# Reading a minibinder's interface with LacA

Our target is the galactoside O-acetyltransferase LacA from Clostridium, with this sequence: MKGKIYFAAYLINQKKNSWFYKNLFRAFGAKIGHNIVFANKPEVCGYIDNISIGDSCFIDKNVVFVVNKEGKLKIGNNTLLSYNTILNAGIGSISIGSNIMIAANTYIITNDHNVKENLSVRNSSHIIQDVVIEDNVWIGCNCSILKGVTIGEGSIIGAGSVVIKDIPPYSIAVGSPCRVIKKRYDKDILIKKLKDEGYDLKKIDNIVESIVY

Our starting binder, a minibinder of 70 residues, is this: STEEKIIEALDEIDEEEDKKTIKVIEKKNEEAKKNPDKKGEIIIKMLATVVIMMFMEFLKMFLRALKILQ

Predicted structure:
Amino acid sequence: MKGKIYFAAYLINQKKNSWFYKNLFRAFGAKIGHNIVFANKPEVCGYIDNISIGDSCFIDKNVVFVVNKEGKLKIGNNTLLSYNTILNAGIGSISIGSNIMIAANTYIITNDHNVKENLSVRNSSHIIQDVVIEDNVWIGCNCSILKGVTIGEGSIIGAGSVVIKDIPPYSIAVGSPCRVIKKRYDKDILIKKLKDEGYDLKKIDNIVESIVY
Amino acid sequence: STEEKIIEALDEIDEEEDKKTIKVIEKKNEEAKKNPDKKGEIIIKMLATVVIMMFMEFLKMFLRALKILQ
Repeated sequence: MKGKIYFAAYLINQKKNSWFYKNLFRAFGAKIGHNIVFANKPEVCGYIDNISIGDSCFIDKNVVFVVNKEGKLKIGNNTLLSYNTILNAGIGSISIGSNIMIAANTYIITNDHNVKENLSVRNSSHIIQDVVIEDNVWIGCNCSILKGVTIGEGSIIGAGSVVIKDIPPYSIAVGSPCRVIKKRYDKDILIKKLKDEGYDLKKIDNIVESIVY
Repeated sequence: STEEKIIEALDEIDEEEDKKTIKVIEKKNEEAKKNPDKKGEIIIKMLATVVIMMFMEFLKMFLRALKILQ
């Protein structure tokens, strides 16, 4: 009885700590879903009204949202951003889906400088390419996800990776530069799991075709 | 389990009260756009209202959790 009362009070206090920041974000134009946890004060550099976060997300300590006037940040449902993660959509967009875990100290960026334009890179123009993290992805800690990358649904990125090219679905990839080292499932097992989740056969075929078996 | 029932109930209350709070914020932001000379006053009243609503939400959560624990 007493332990369960404390458990309830702990949960209510956690929601109280988050209600201020979620409603502050909403007041300044961000679209913020329900049942969100902000572990401490989130940091926004730029245009807060270009941020949307779905339901049941956990935004850990020292997460930074960089979003300029042209940038957009979208996060789906049931997604965890662990501490010190930086989402840099200063120009362009970052789309993070649902049921995702991004472990600590990971950096995601949508832009680069054109290194062939001028001898001074600082004086060179930007290259802008959106980043897409599809559903059910797990990104390990200390990763860098660079411009234009799509990480396919269900994939796992090993800690310390530098991802410079697309990662196919349901793959395990590691390294700098990041490379696929194995598949999460045998082909037959993946097809069964996707059917059990209600995927239509055309979508299953598309997913499986993108994976090299 | 009792813990799962509490989590589910508090999430439900959070969602219900968020819908009300979002409506209040949206209404006041529209009012501020229509009345730029009173924008500061409207935002202060909005923030005061939201704070009151959150105290009521916190109380509702406590009462619901005690009911589950009996």

The site is a mostly helical stretch near the beginning of the target sequence. It mixes nonpolar side chains, such as F7, I12 and W19, with the positively charged K15, K16, K22 and R26, and the binder lays two helices against it. Every structure and binding outcome here comes from a prediction model, and none is measured. We compare each design with the parent sequence, meaning the best one so far.

## Along the two binder helices

We begin with I to H at position 6 and I to R at position 7. Predicted affinity falls. In the parent, these helix 1 isoleucines rest against the target's A8 and F7, respectively; with the mutations, the binder cannot be placed reliably. Polar side chains may suit this nonpolar patch poorly, though we cannot say which mutation matters. The starting sequence remains the parent.

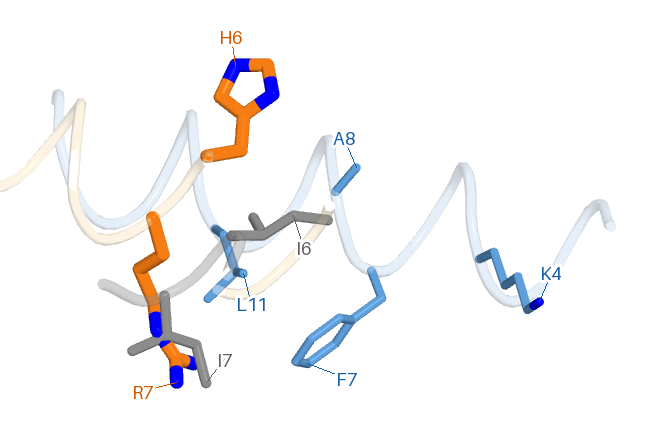
I to H at position 6 and I to R at position 7, with old side chains gray, new ones orange, and the target's K4, F7, A8 and L11 blue. Only one of the repeated predictions is pictured each time, with dashes for its possible hydrogen bonds; the discussion ignores those that don't recur across predictions.

On helix 2, we try M to H at position 54 with E to I at position 57, and predicted affinity rises. The binder's M54 touches the target's W19 and N23. The histidine instead nestles against K16, W19 and F20, hydrogen bonding to N17 and the backbone of K16. At position 57, the glutamate has no steady partner, while isoleucine reaches W19. Either the hydrogen bonds or the added nonpolar cover could help, and both mutations are carried forward.

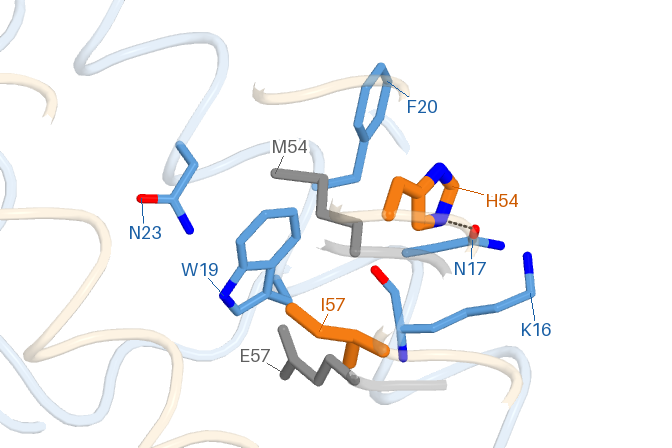
M to H at position 54 and E to I at position 57, beside the target's K16, N17, W19, F20 and N23.

With E to L at position 3 and V to A at position 50, predicted affinity drops. Either residue at binder position 3 meets the target's F7. At position 50, valine sits against the target's W19, F20 and N23, whereas alanine only grazes the aromatic pair. That thinner packing is a plausible cause, although the mutations are not tested apart.

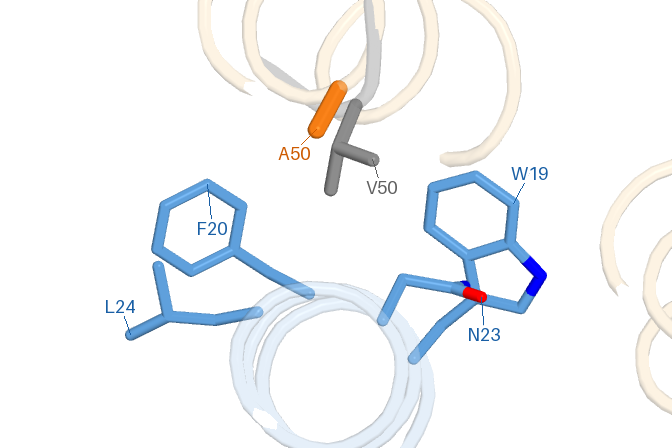
V to A at position 50, facing the target's W19, F20, N23 and L24.

Next comes I to F at position 43, and predicted affinity goes up. The isoleucine makes no lasting contact with the target, but phenylalanine reaches the target's F28. This mutation stands alone, so it gets the credit, and the likely reason is that the longer, aromatic side chain spans a gap to another ring. F43 joins the parent sequence.

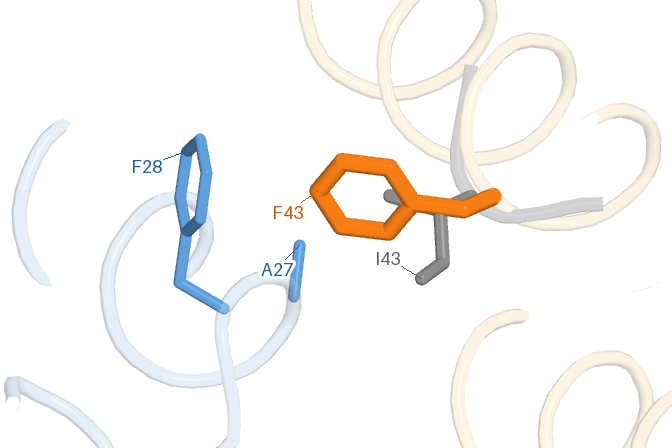
I to F at position 43, near the target's A27 and F28.

Changing M to A at position 61 lowers predicted affinity. Methionine stretches across the target's I12, K15 and K16. Alanine touches I12 and W19 but loses the lysines, and contacts along binder helix 1 rearrange. A long, flexible side chain probably helps by covering the hydrocarbon stems of those lysines, so M61 stays.

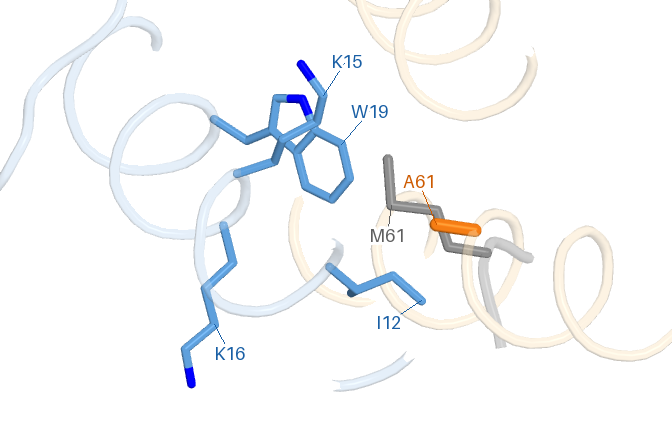
M to A at position 61, with the target's I12, K15, K16 and W19.

## The basic residues and their neighbours

Now take D to E at position 18 with L to Y at position 69: predicted affinity falls. Glutamate preserves the aspartate's salt bridges to the target's K22 and R26, but gives up the hydrogen bond to N23 and the contact with W19. Tyrosine trades the target's I5 for K4 and A8, bonding to the K4 backbone. The binder's H54 also loses its bond to the target's N17. Either mutation could be responsible, and neither is kept.

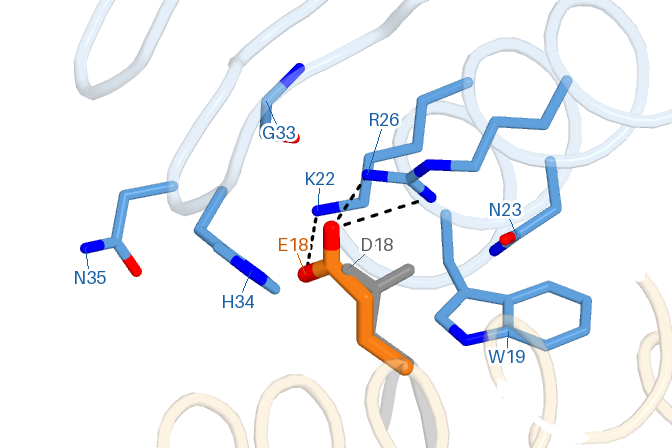
D to E at position 18, among target residues including W19, K22, N23 and R26.

The next design has I to W at position 25 and F to Q at position 43. Predicted affinity is about unchanged. Tryptophan keeps the isoleucine's contact with the target's R26 and adds a hydrogen bond to N23. Glutamine still lies against the target's F28, although the binder's L47 no longer does. The mutations may each be neutral, or they may offset one another. The parent sequence stands.

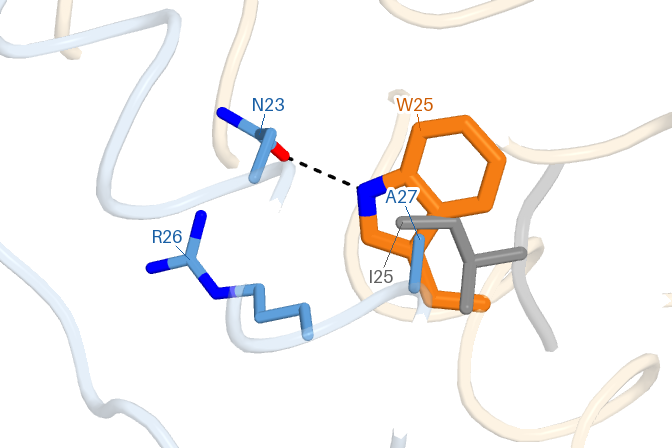
I to W at position 25, next to the target's N23, R26 and A27.

When we combine L to A at position 10 with F to E at position 58, predicted affinity declines. Leucine spans the target's L11, I12 and K15, while alanine reaches only K15. Phenylalanine covers the target's I12 and K16, while glutamate forms a salt bridge with K16 and leaves I12. Both mutations withdraw from I12, and the new charge pair apparently does not compensate.

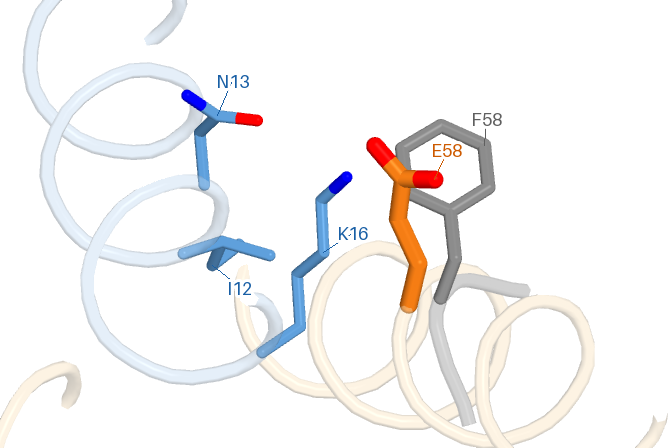
F to E at position 58, alongside the target's I12, N13 and K16.

For I to L at position 7 with E to I at position 17, predicted affinity falls sharply. Position 7 touches the target's L11 before and after, and position 17 likewise stays on W19. The binder's H54 loses its hydrogen bond to the target's N17, but the contacts do not really explain a fall this large.

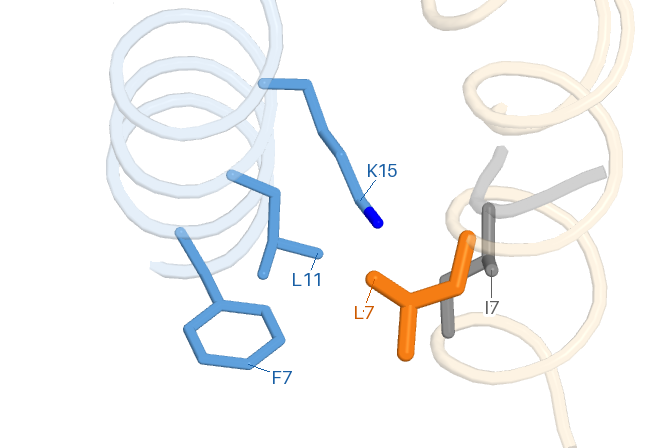
I to L at position 7, with the target's F7, L11 and K15.

We then pair I to Y at position 25 with H to L at position 54, and predicted affinity goes down. Where isoleucine meets just the target's R26, tyrosine adds A27 and hydrogen bonds to N23. Leucine, however, retains only the target's W19, dropping the histidine's contacts with K16, N17 and F20. The loss at position 54 plausibly outweighs any gain at 25, and the parent keeps both its residues.

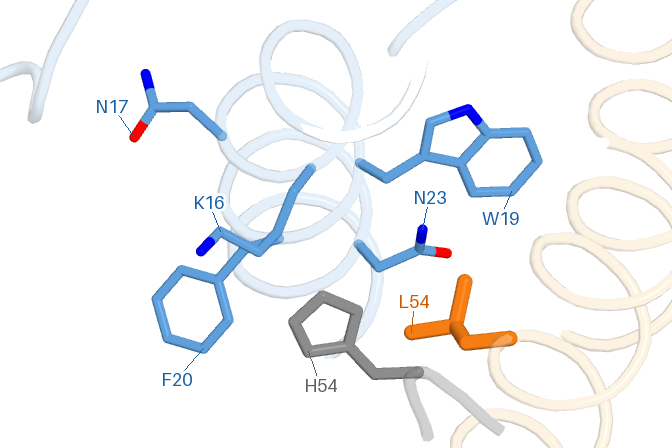
H to L at position 54, amid the target's K16, N17, W19, F20 and N23.

## Helix 1 and the patches around the target's I12 and W19

Consider L to H at position 10 with D to N at position 18. The fall in predicted affinity is large. In the parent, leucine covers the target's L11, I12 and K15, and aspartate pairs with K22 and R26. This design yields no trustworthy bound arrangement, so we have no new contacts to inspect. Removing a nonpolar anchor and a negative charge together may be too much.

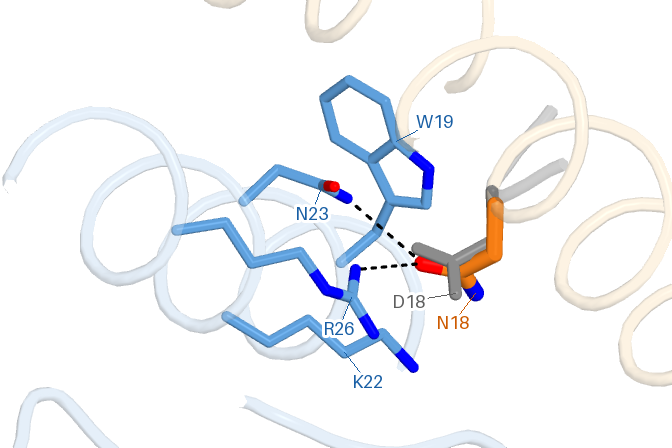
D to N at position 18, shown with the target's W19, K22, N23 and R26.

With L to W at position 10 and F to M at position 43, predicted affinity again drops steeply. The parent's residues meet the target's L11, I12 and K15 at one end of the site and F28 at the other, but where this design sits is uncertain. Tryptophan may be too bulky for the leucine's place, though we cannot separate its effect from the methionine's.

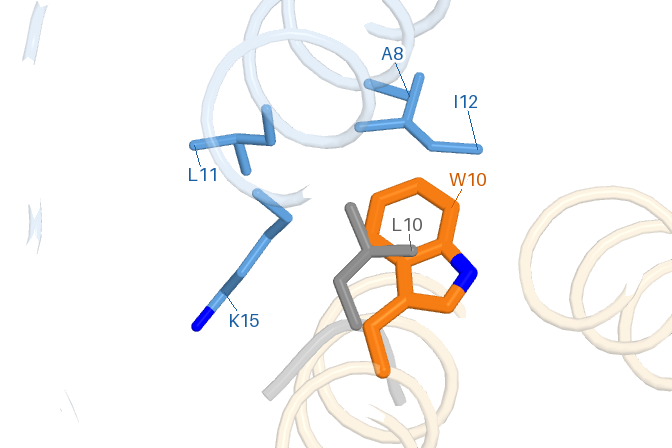
L to W at position 10, shown with the target's A8, L11, I12 and K15.

Making T to A at position 21 together with F to V at position 62 raises predicted affinity. Alanine contacts the target's W19 and N23, as threonine does. Valine settles against the target's I12, which phenylalanine only brushes, and the binder's I25 now reaches the target's A27. Smaller side chains may let the helices seat more closely, but neither mutation can take the credit alone. Both enter the parent sequence.

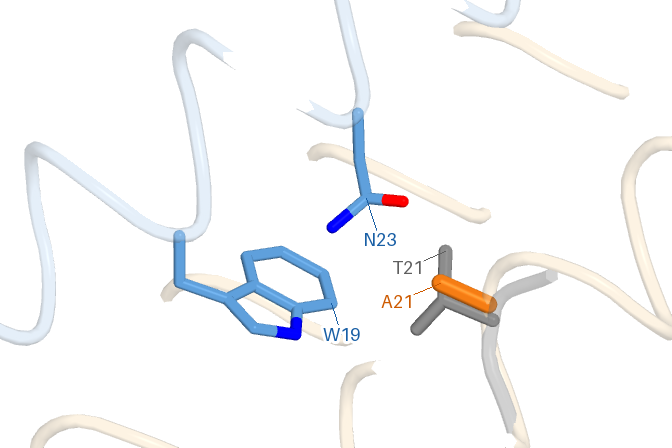
T to A at position 21, opposite the target's W19 and N23.

From that parent we try L to E at position 10 and F to W at position 43, and predicted affinity falls a long way. Glutamate keeps the leucine's neighbours, the target's L11, I12 and K15, and even bonds to the I12 backbone. Tryptophan loses hold of the target's F28. Burying a charge among nonpolar residues is probably costly, and the missing ring contact may add to the cost.

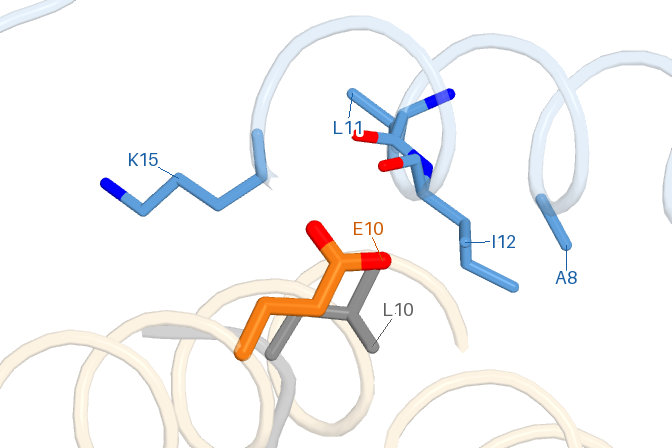
L to E at position 10, beside the target's A8, L11, I12 and K15.

Another design carries L to Y at position 10 and D to E at position 18. Its predicted affinity is far lower. Tyrosine retains the leucine's contacts and bonds to the backbone of the target's A8. Glutamate forms salt bridges with the target's K22 and R26 but lacks the aspartate's bond to N23. Meanwhile, the binder's M61 loses the target's K16 and the binder's V62 loses I12, suggesting that added bulk on helix 1 disturbs helix 2.

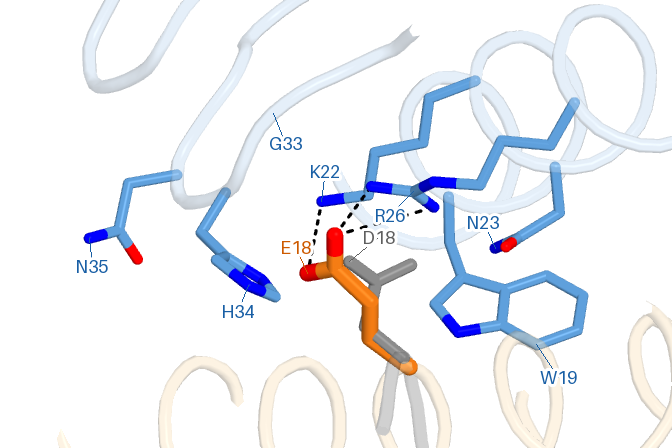
D to E at position 18, with target residues including K22, N23, R26 and H34.

On its own, I to L at position 7 leaves predicted affinity essentially level. The side chain moves from the target's F7 to L11, exchanging one nonpolar partner for another, and the parent keeps isoleucine. This points to position 17 as the likelier source of the earlier large fall, although the parent has changed in between.

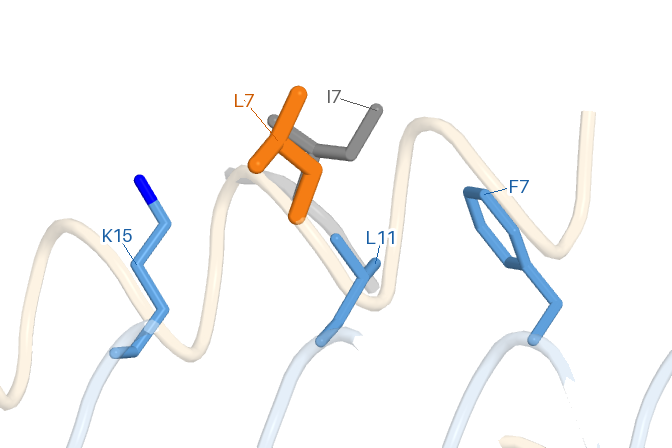
I to L at position 7, near the target's F7, L11 and K15.

Changing A to W at position 21 sends predicted affinity down sharply. Both residues touch the target's W19 and N23, so the clue lies elsewhere: the binder's I25, V51 and H54 lose contact with the target's A27, F20 and W19, respectively. The large ring seems to act as a wedge between the proteins.

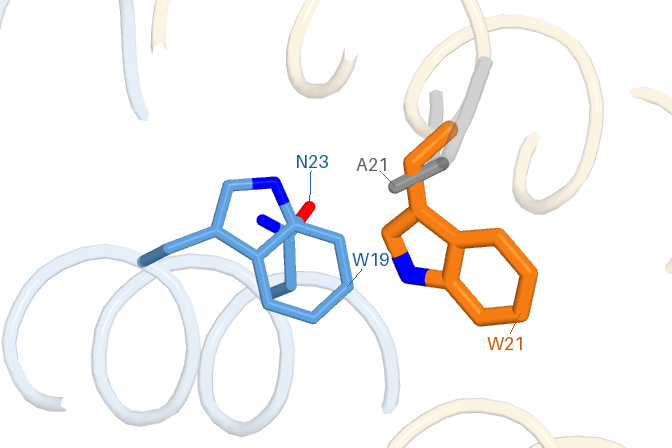
A to W at position 21, facing the target's W19 and N23.

With D to N at position 18 and F to V at position 43, predicted affinity falls. Asparagine still touches the target's K22 and bonds to N23, but a neutral hydrogen bond replaces the salt bridge to R26. Valine, unlike phenylalanine, has no stable contact with the target's F28. Either loss could account for the result, and the parent is unchanged.

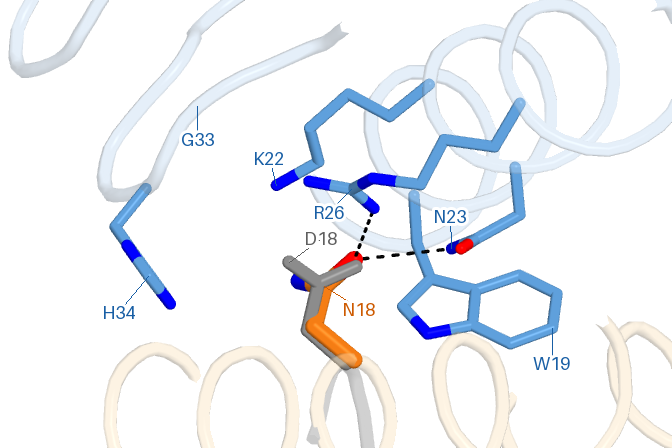
D to N at position 18, among target residues including W19, K22, N23 and R26.

## The interface as a whole

The best design overall has this sequence: STEEKIIEALDEIDEEEDKKAIKVIEKKNEEAKKNPDKKGEIFIKMLATVVIMHFMIFLKMVLRALKILQ

It carries T to A at position 21, I to F at 43, M to H at 54, E to I at 57 and F to V at 62. Its predicted affinity is far above that of the start, and its interface is modelled with confidence.

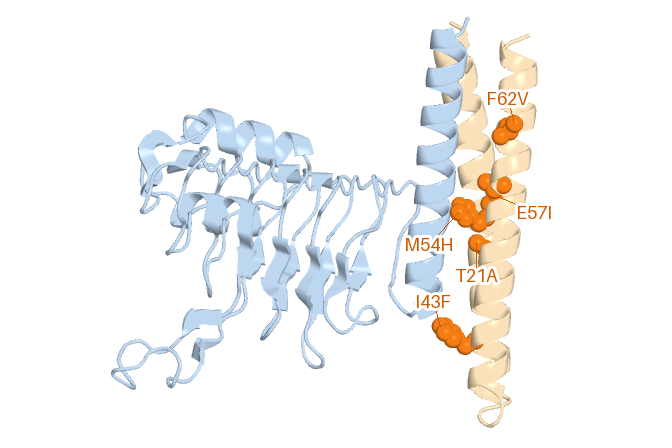
The whole final complex, with the target pale blue, the binder pale orange, and side chains that differ from the start as orange spheres.

So what does this target want from a binder? Around the target's W19 and F20, the predictions favor close nonpolar cover from the binder's V50 and I57, with a histidine at 54 that also bonds to the target's backbone. They favor a small residue at 21, where tryptophan is costly, and probably keeping glutamate at 17. Position 43 should reach the target's F28: phenylalanine does, as does glutamine in a design that holds level, while isoleucine, valine and tryptophan do not.

Around the target's I12, the predictions favor leucine at 10, phenylalanine at 58, methionine at 61 and valine at 62. Nearby, position 7 accepts isoleucine or leucine. Opposite the target's K15, K22 and R26, the best design keeps aspartates at 11, 14 and 18, the last combining negative charge with a hydrogen bond to the target's N23.

Much of this evidence comes from paired mutations, including everything at positions 10 and 18. With that caution, the predictions favor designs that avoid shrinking, enlarging or charging position 10, lengthening or neutralizing position 18, making both 6 and 7 polar, or trimming 50 or 61 to alanine.